Substitutions in an antibody Fv against a cysteine-rich VLP domain-containing protein

The target was a bacterial cysteine-rich VLP domain-containing protein.

Target sequence: MVPIKPEQIEQVNALVRSACANCQDGCCLLLDDGDSYPCVQLLSISGIYCNYFYYSVLPTDKMLYRSVIQNINYKERKTL

Starting Fv, numbered sequentially along each chain: VH: QVQLQQSGPGLVKPSGTLSLTCAVSGASISDFGISSWVRQSPGRGLEWIGGIDNNGITYYSPSLKSRVTMSVDQPKNQFSLHLTSVTAADTAVYYCARLEYHDEYWGQGTLVTVSS VL: DIQLTQSPSSLSVSVGDRVTITCRASQAIHGRLAWYQQKPGKAPKLLLYAVDFLQSGVPSRFSGSGSGTDFTLTISSLQPEDFATYYCQHTGVTGFFGGGTKVEIK

A model of the two together, with the target as the first chain:
Amino acid sequence: MVPIKPEQIEQVNALVRSACANCQDGCCLLLDDGDSYPCVQLLSISGIYCNYFYYSVLPTDKMLYRSVIQNINYKERKTL
Amino acid sequence: QVQLQQSGPGLVKPSGTLSLTCAVSGASISDFGISSWVRQSPGRGLEWIGGIDNNGITYYSPSLKSRVTMSVDQPKNQFSLHLTSVTAADTAVYYCARLEYHDEYWGQGTLVTVSS
Amino acid sequence: DIQLTQSPSSLSVSVGDRVTITCRASQAIHGRLAWYQQKPGKAPKLLLYAVDFLQSGVPSRFSGSGSGTDFTLTISSLQPEDFATYYCQHTGVTGFFGGGTKVEIK
Repeated sequence: MVPIKPEQIEQVNALVRSACANCQDGCCLLLDDGDSYPCVQLLSISGIYCNYFYYSVLPTDKMLYRSVIQNINYKERKTL
Repeated sequence: QVQLQQSGPGLVKPSGTLSLTCAVSGASISDFGISSWVRQSPGRGLEWIGGIDNNGITYYSPSLKSRVTMSVDQPKNQFSLHLTSVTAADTAVYYCARLEYHDEYWGQGTLVTVSS
Repeated sequence: DIQLTQSPSSLSVSVGDRVTITCRASQAIHGRLAWYQQKPGKAPKLLLYAVDFLQSGVPSRFSGSGSGTDFTLTISSLQPEDFATYYCQHTGVTGFFGGGTKVEIK
């Protein structure tokens, strides 16, 4: 997951609710199997966990997107 | 370092099924990201085939959707492409790729020829 | 379905030239736009992501710009190793490519 700063949490959650076409009342239509399934991104307080949100929704807010992608830490990548 | 190693037959008969596998080392396919397949016909541009994310959600190119299936083998850290009912138009170099945030890792490419 | 139209399809240029390649999307793609370089017989190499973020190890002569549906890759002073084919890609959950731009020696 991409880590997010504490001050970014509310911005991310607001963007999920306002712009994710798969989010209805805090539930995820992509994970719905006939019963309600919670949005995994709204449950997070530390990072970006939803691929659909990260790749398709987050970029619709250019300033938030650019600030979040600056959190990527290349030193977590290791030669194995 | 993350490496992608492709395997699968390079020759497929018309109306048959093209099957390719991509083995990932240096990272887990259970981690956040999208595992994908791209192809390139000889002398032509890149064509995205589809992807599967770490939650099992699939995204297929509309032009190939009726013929494509992708799957993950988490214990083997591998993902696979199956393309059915192939014709000569499916002759291409096939690449597996893995998108992890903004980093992209590519397999070595496999020329698959559809011929009698 | 998102279509990406690159122009030009090919360029004939000299070392030291400023090169500009455009990519036009059929609908807004919200900054999920990457640029790749591909040399014959090799897998594509990522140059830029998120429109204008330079990938690690890519020379600063490469830059990107654009928004909405119109995007540009610029090479400020072409070097001999820059003769290649360049692709834009929409890097959403779908990964559609542009048709490519071949940059050739004049």

All structures and binding effects here are computed estimates that would need confirming by experiment.

The first step paired VH D53N with VH N54M. Engineered into the starting design, they loosened predicted binding. VH D53 had rested against target N51 while VH N54 hydrogen-bonded to it. The variant could not be placed reliably on the target, but methionine is a poor hydrogen-bond partner, so losing the amide at VH 54 may have contributed.

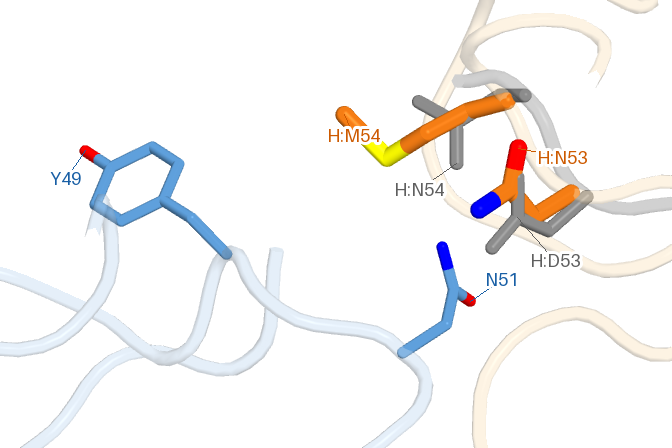
VH D53N and VH N54M laid onto the earlier pose near target Y49 and N51, with old side chains gray, new ones orange and target residues blue. Here and below, any dashes link polar atoms that lie close in one sampled model; the text counts only contacts that most of the models share.

VH F32W and VH N54D together weakened predicted binding. VH F32 had nestled among target M1, Y49, N51, Y54 and Y55, and no dependable arrangement emerged for the variant. Tryptophan may have been too bulky there, or aspartate, which cannot donate a side-chain hydrogen bond, may have suited target N51 poorly.

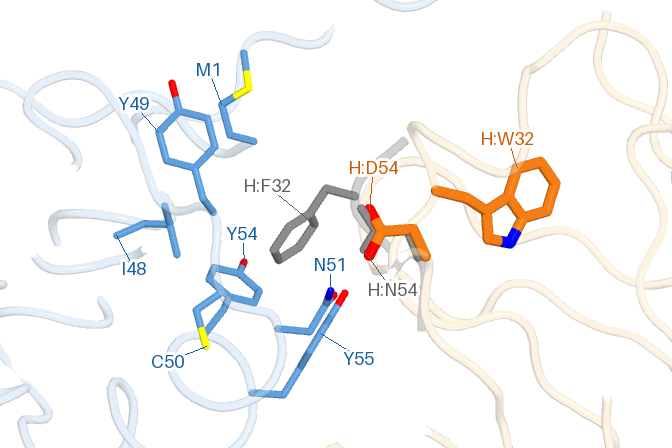
VH F32W and VH N54D laid onto the earlier pose, with target M1, Y49, N51, Y54 and Y55.

Once VL G31Y was introduced, the Fv was predicted to bind more tightly. Glycine had only grazed target Y65. The tyrosine lay against target K62 and Y65, and its backbone hydrogen-bonded to that of target P59; elsewhere, VH F32 gained contact with target C50. The ring probably covered surface that glycine had left open. This became the best design so far.

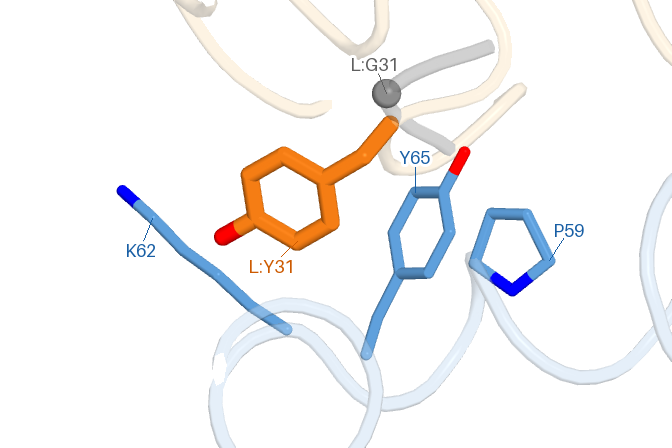
VL G31Y beside target P59, K62 and Y65.

With VH H102Y, VH Y105F and VL Y31A, the modelled complex seemed far more loosely bound. It had no trustworthy pose. Alanine removed the ring just gained, a likely cost, though VH H102 had also hydrogen-bonded to target Y54 and touched target Y65. VH Y105 had held no stable contact in the best design so far.

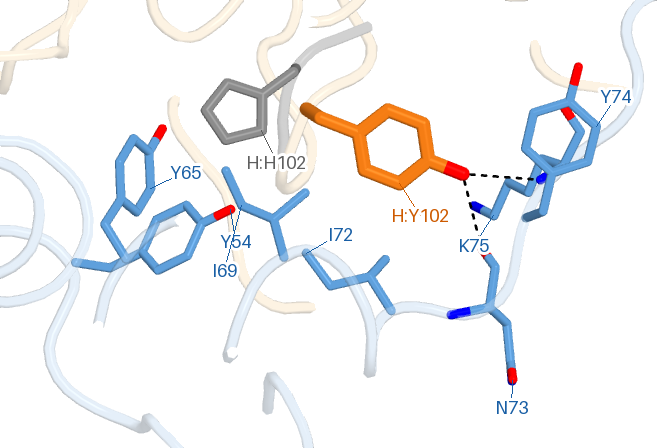
VH H102Y among target Y54, Y65, I69 and I72.

Compared with the best design so far, the variant carrying VH Y59H and VH Y101F ranked far lower for predicted binding. VH Y59 had only skimmed target L30 and Y52, whereas VH Y101 had touched target M1, V2, I72 and R77 and hydrogen-bonded to the M1 backbone. Phenylalanine lacks the hydroxyl for that bond, making it the likelier cause, although neither substitution was tested alone and the new pose was uncertain.

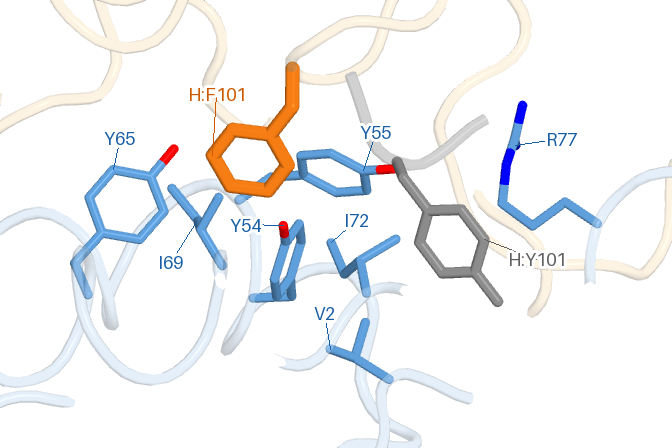
VH Y101F laid onto the earlier pose, near target V2, Y55, I72 and R77.

Built into the best design so far, VL Y31H loosened predicted binding. Histidine still met target K62 and Y65, but the backbone bond to target P59 disappeared, and neighboring VL R32 shifted from target S56 toward Y55 and Y65. The larger tyrosine ring apparently seated this loop better.

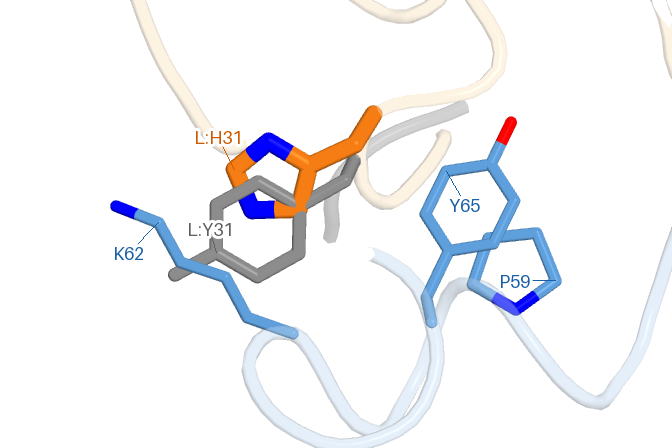
VL Y31H beside target P59, K62 and Y65.

VH D53E, VH I57K and VL G92T weakened computed binding. The longer glutamate gained a hydrogen bond to target N51, and VL 92 stayed at the fringe of the interface. Lysine, however, gave up most of isoleucine's contact with target L30 and L31, and VH Y101 lost target I72. Putting a charge beside two leucines may have cost more than the new bond returned.

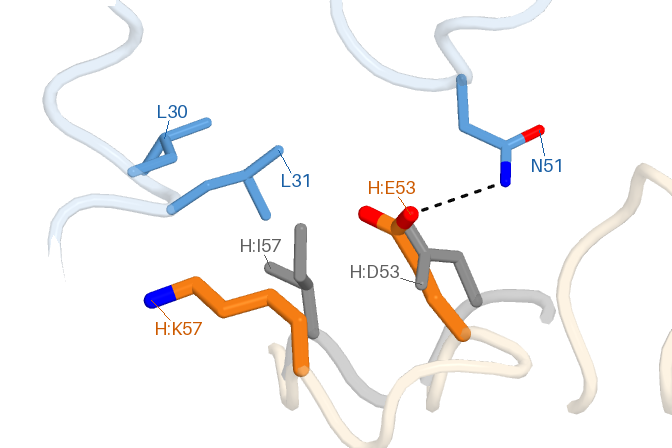
VH D53E and VH I57K with target L30, L31 and N51.

Once VH G33Y was in place, the Fv was predicted to bind far more loosely. The glycine backbone had hydrogen-bonded to target N51, and the variant found no convincing fit. A large ring probably crowded this close approach or distorted the loop.

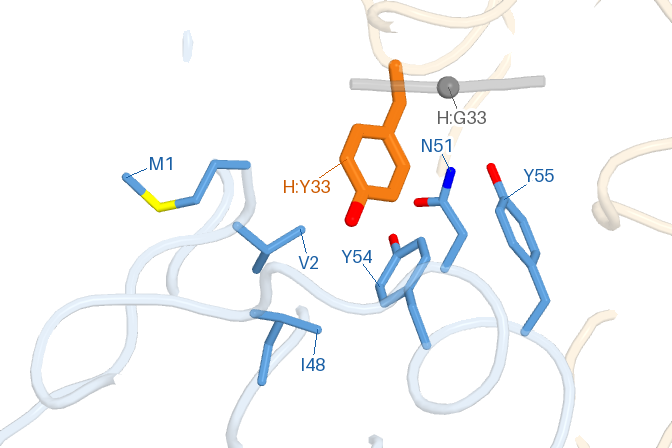
VH G33Y near target M1, V2, N51, Y54 and Y55.

With VH G56E and VH D103K, the modelled complex seemed more tightly bound. VH D103 had touched target Y74 and formed a salt bridge with target R77; lysine paired with the adjacent target E76 instead. VH 56 made no lasting contact before or after, so the new charge pairing is the more visible explanation, though it was not isolated. Both substitutions were carried forward.

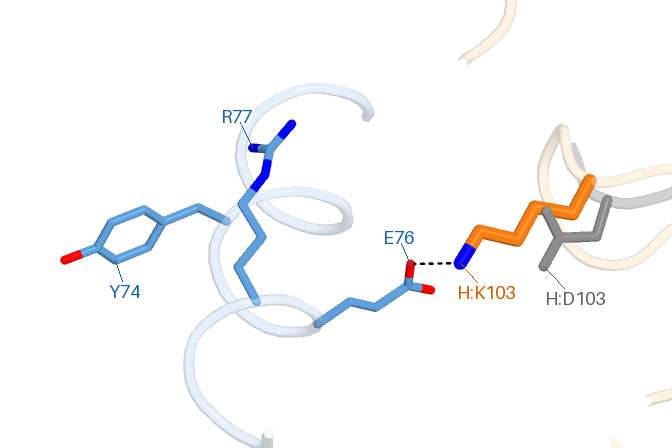
VH D103K with target Y74, E76 and R77.

Set against the best design so far, the variant with VH L99R, VH E104T and VL T94E ranked higher for predicted binding. Arginine kept leucine's contact with target Y55 and added a backbone-mediated hydrogen bond to it, plausibly because its long side chain offers both a packing surface and a polar tip. VH I34 also met target N51, and the backbone bond between VL Y31 and target P59, which varied between models, reappeared. The other two positions made no steady contact but could have acted indirectly. All three substitutions were kept.

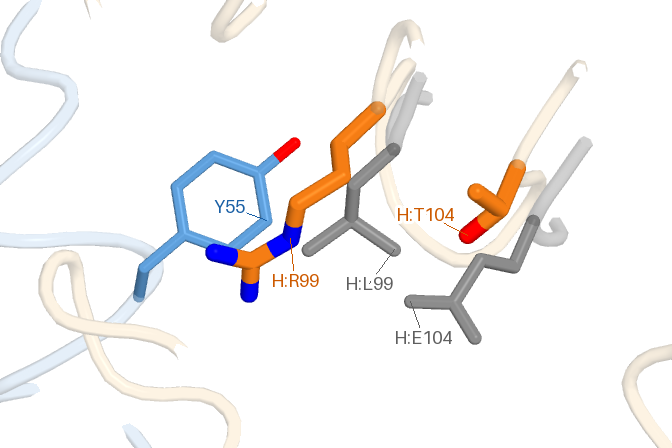
VH L99R and VH E104T with target Y55.

Engineered into this new best design, VH I34V, VL H30Y and VL Y49N loosened predicted binding. The first two kept their partners, target N51 and Y55 for VH 34 and target T60 for VL 30. At framework position VL 49, asparagine lost tyrosine's hydrogen bond to target N73, probably for lack of reach. The bonds from VH Y101 to target M1 and from VL Y31 to target P59 also went.

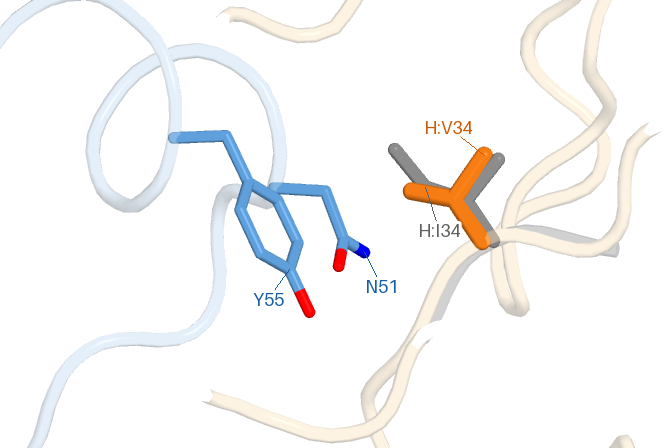
VH I34V beside target N51 and Y55.

VH G33N, VH K103N and VL F53Y left predicted binding about unchanged. VH 33 lost its backbone bond to target N51, VH 103 traded its salt bridge with target E76 for a hydrogen bond, and VH Y101 lost its bond to target M1. VL Y53 stayed against target R66 and I69 and gained a hydrogen bond to target Q70, which may have offset those losses. None of the three was carried forward.

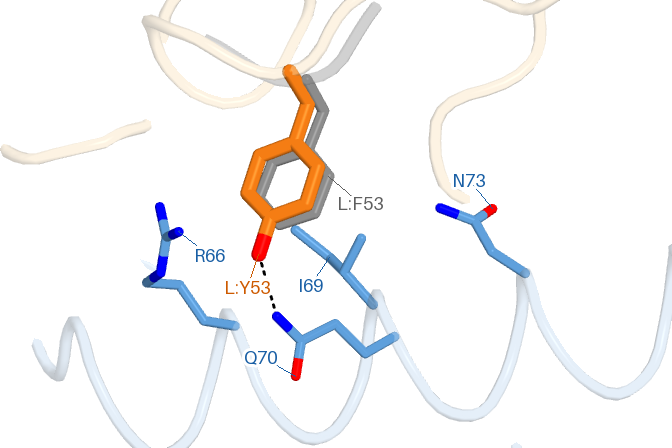
VL F53Y with target R66, I69, Q70 and N73.

Once VH D53N was made on its own, the Fv was expected to bind more loosely. Asparagine still rested against target N51, so the local contact did not explain the result. Elsewhere, VH F32 lost target V2, VH I34 lost target N51 and VL Y49 lost its bond to target N73, hinting that aspartate helped position the wider interface.

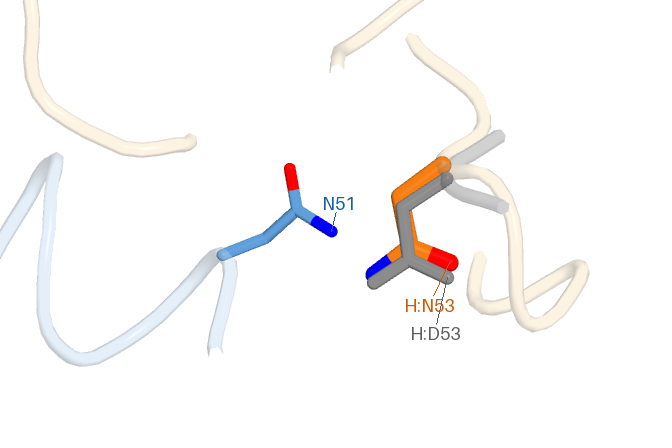
VH D53N beside target N51.

With VH Y59H and VL Y49P, the modelled complex seemed more loosely bound. Histidine lost the faint contacts at VH 59, while proline gave up the hydrogen bond to target N73 and merely brushed target Y65. VL F53 also lost target R66 and Q70, suggesting that proline disturbed the nearby backbone. Gains elsewhere, including a salt bridge from VL D52 to target K62, evidently did not compensate.

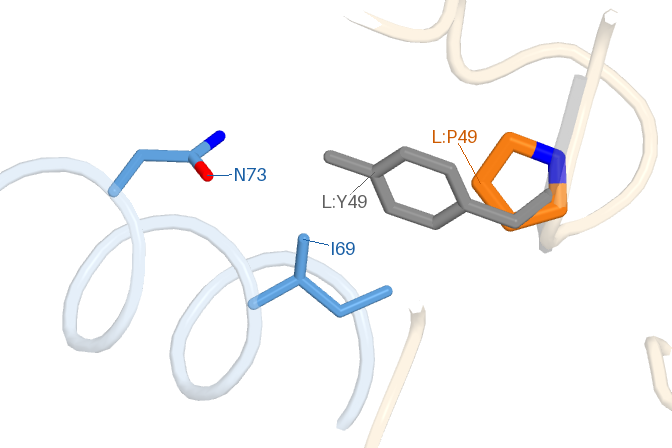
VL Y49P near target I69 and N73.

Benchmarked against the best design so far, the variant with VH D53K and VH H102V ranked far lower for predicted binding. Its position on the target was unresolved. VH H102 had by now been only lightly touching target Y54, I69 and I72. Lysine reversed the charge beside target N51, where even asparagine had been unfavorable, though valine may have shared the blame.

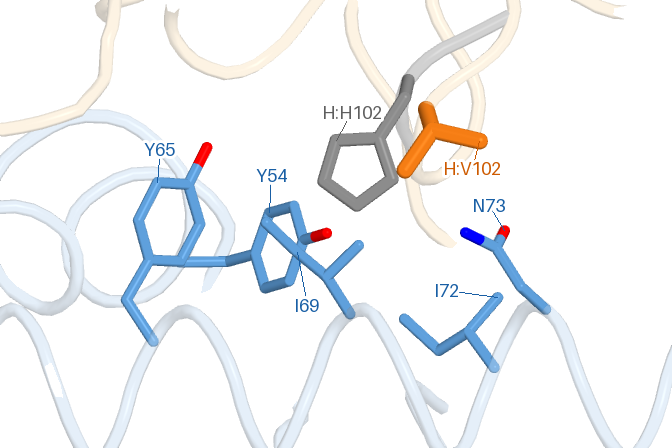
VH H102V laid onto the earlier pose, near target Y54, Y65, I69 and I72.

VH E100N and VL R32L greatly weakened predicted binding. VH E100 had only grazed target Y55, and asparagine made no stable contact. Leucine lay against target Y55 and P59 but could not replace arginine's hydrogen bond to the backbone of target S56. The backbone bonds from VH G33 to target N51 and from VL Y31 to target P59 vanished too, so the disruption appeared to spread across both chains.

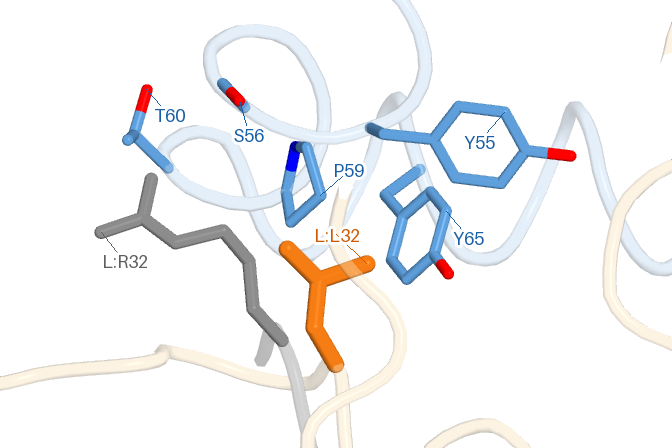
VL R32L with target Y55, S56, P59, T60 and Y65.

The best design overall carried VH G56E, L99R, D103K and E104T with VL G31Y and T94E. It ranked far above the start for predicted binding, with moderate confidence in its modelled interface.

Final sequence: VH: QVQLQQSGPGLVKPSGTLSLTCAVSGASISDFGISSWVRQSPGRGLEWIGGIDNNEITYYSPSLKSRVTMSVDQPKNQFSLHLTSVTAADTAVYYCARREYHKTYWGQGTLVTVSS VL: DIQLTQSPSSLSVSVGDRVTITCRASQAIHYRLAWYQQKPGKAPKLLLYAVDFLQSGVPSRFSGSGSGTDFTLTISSLQPEDFATYYCQHTGVEGFFGGGTKVEIK

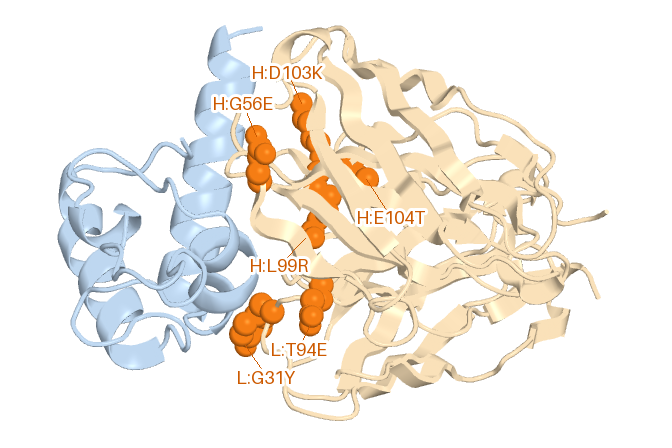
The final complex, with the target pale blue, the Fv pale orange and side chains that differ from the start as orange spheres.

The predictions favor a binder that surrounds target N51, Y54 and Y55 with closely fitted VH residues: an aromatic ring at 32, a hydrophobic side chain at 34, aspartate at 53, asparagine at 54 and little bulk at 33. They also favor tyrosine at VH 101 for the backbone of target M1, and a nonpolar VH 57 by target L31. Arginine at VH 99 against target Y55 and lysine at VH 103 opposite target E76 fit well, although each arrived with other substitutions.

On VL, the clearest preference is tyrosine at 31, against target P59, K62 and Y65. Around it, the models favor arginine at VL 32 for the backbone of target S56, tyrosine at VL 49 for target N73, and either phenylalanine or tyrosine at VL 53 over target R66 and I69. Single substitutions argue against tyrosine at VH 33, asparagine at VH 53 and histidine at VL 31. The combined steps suggest, less firmly, avoiding a charge beside the target's L30 and L31, proline at VL 49, and side chains that give up hydrogen bonds to the target's backbone.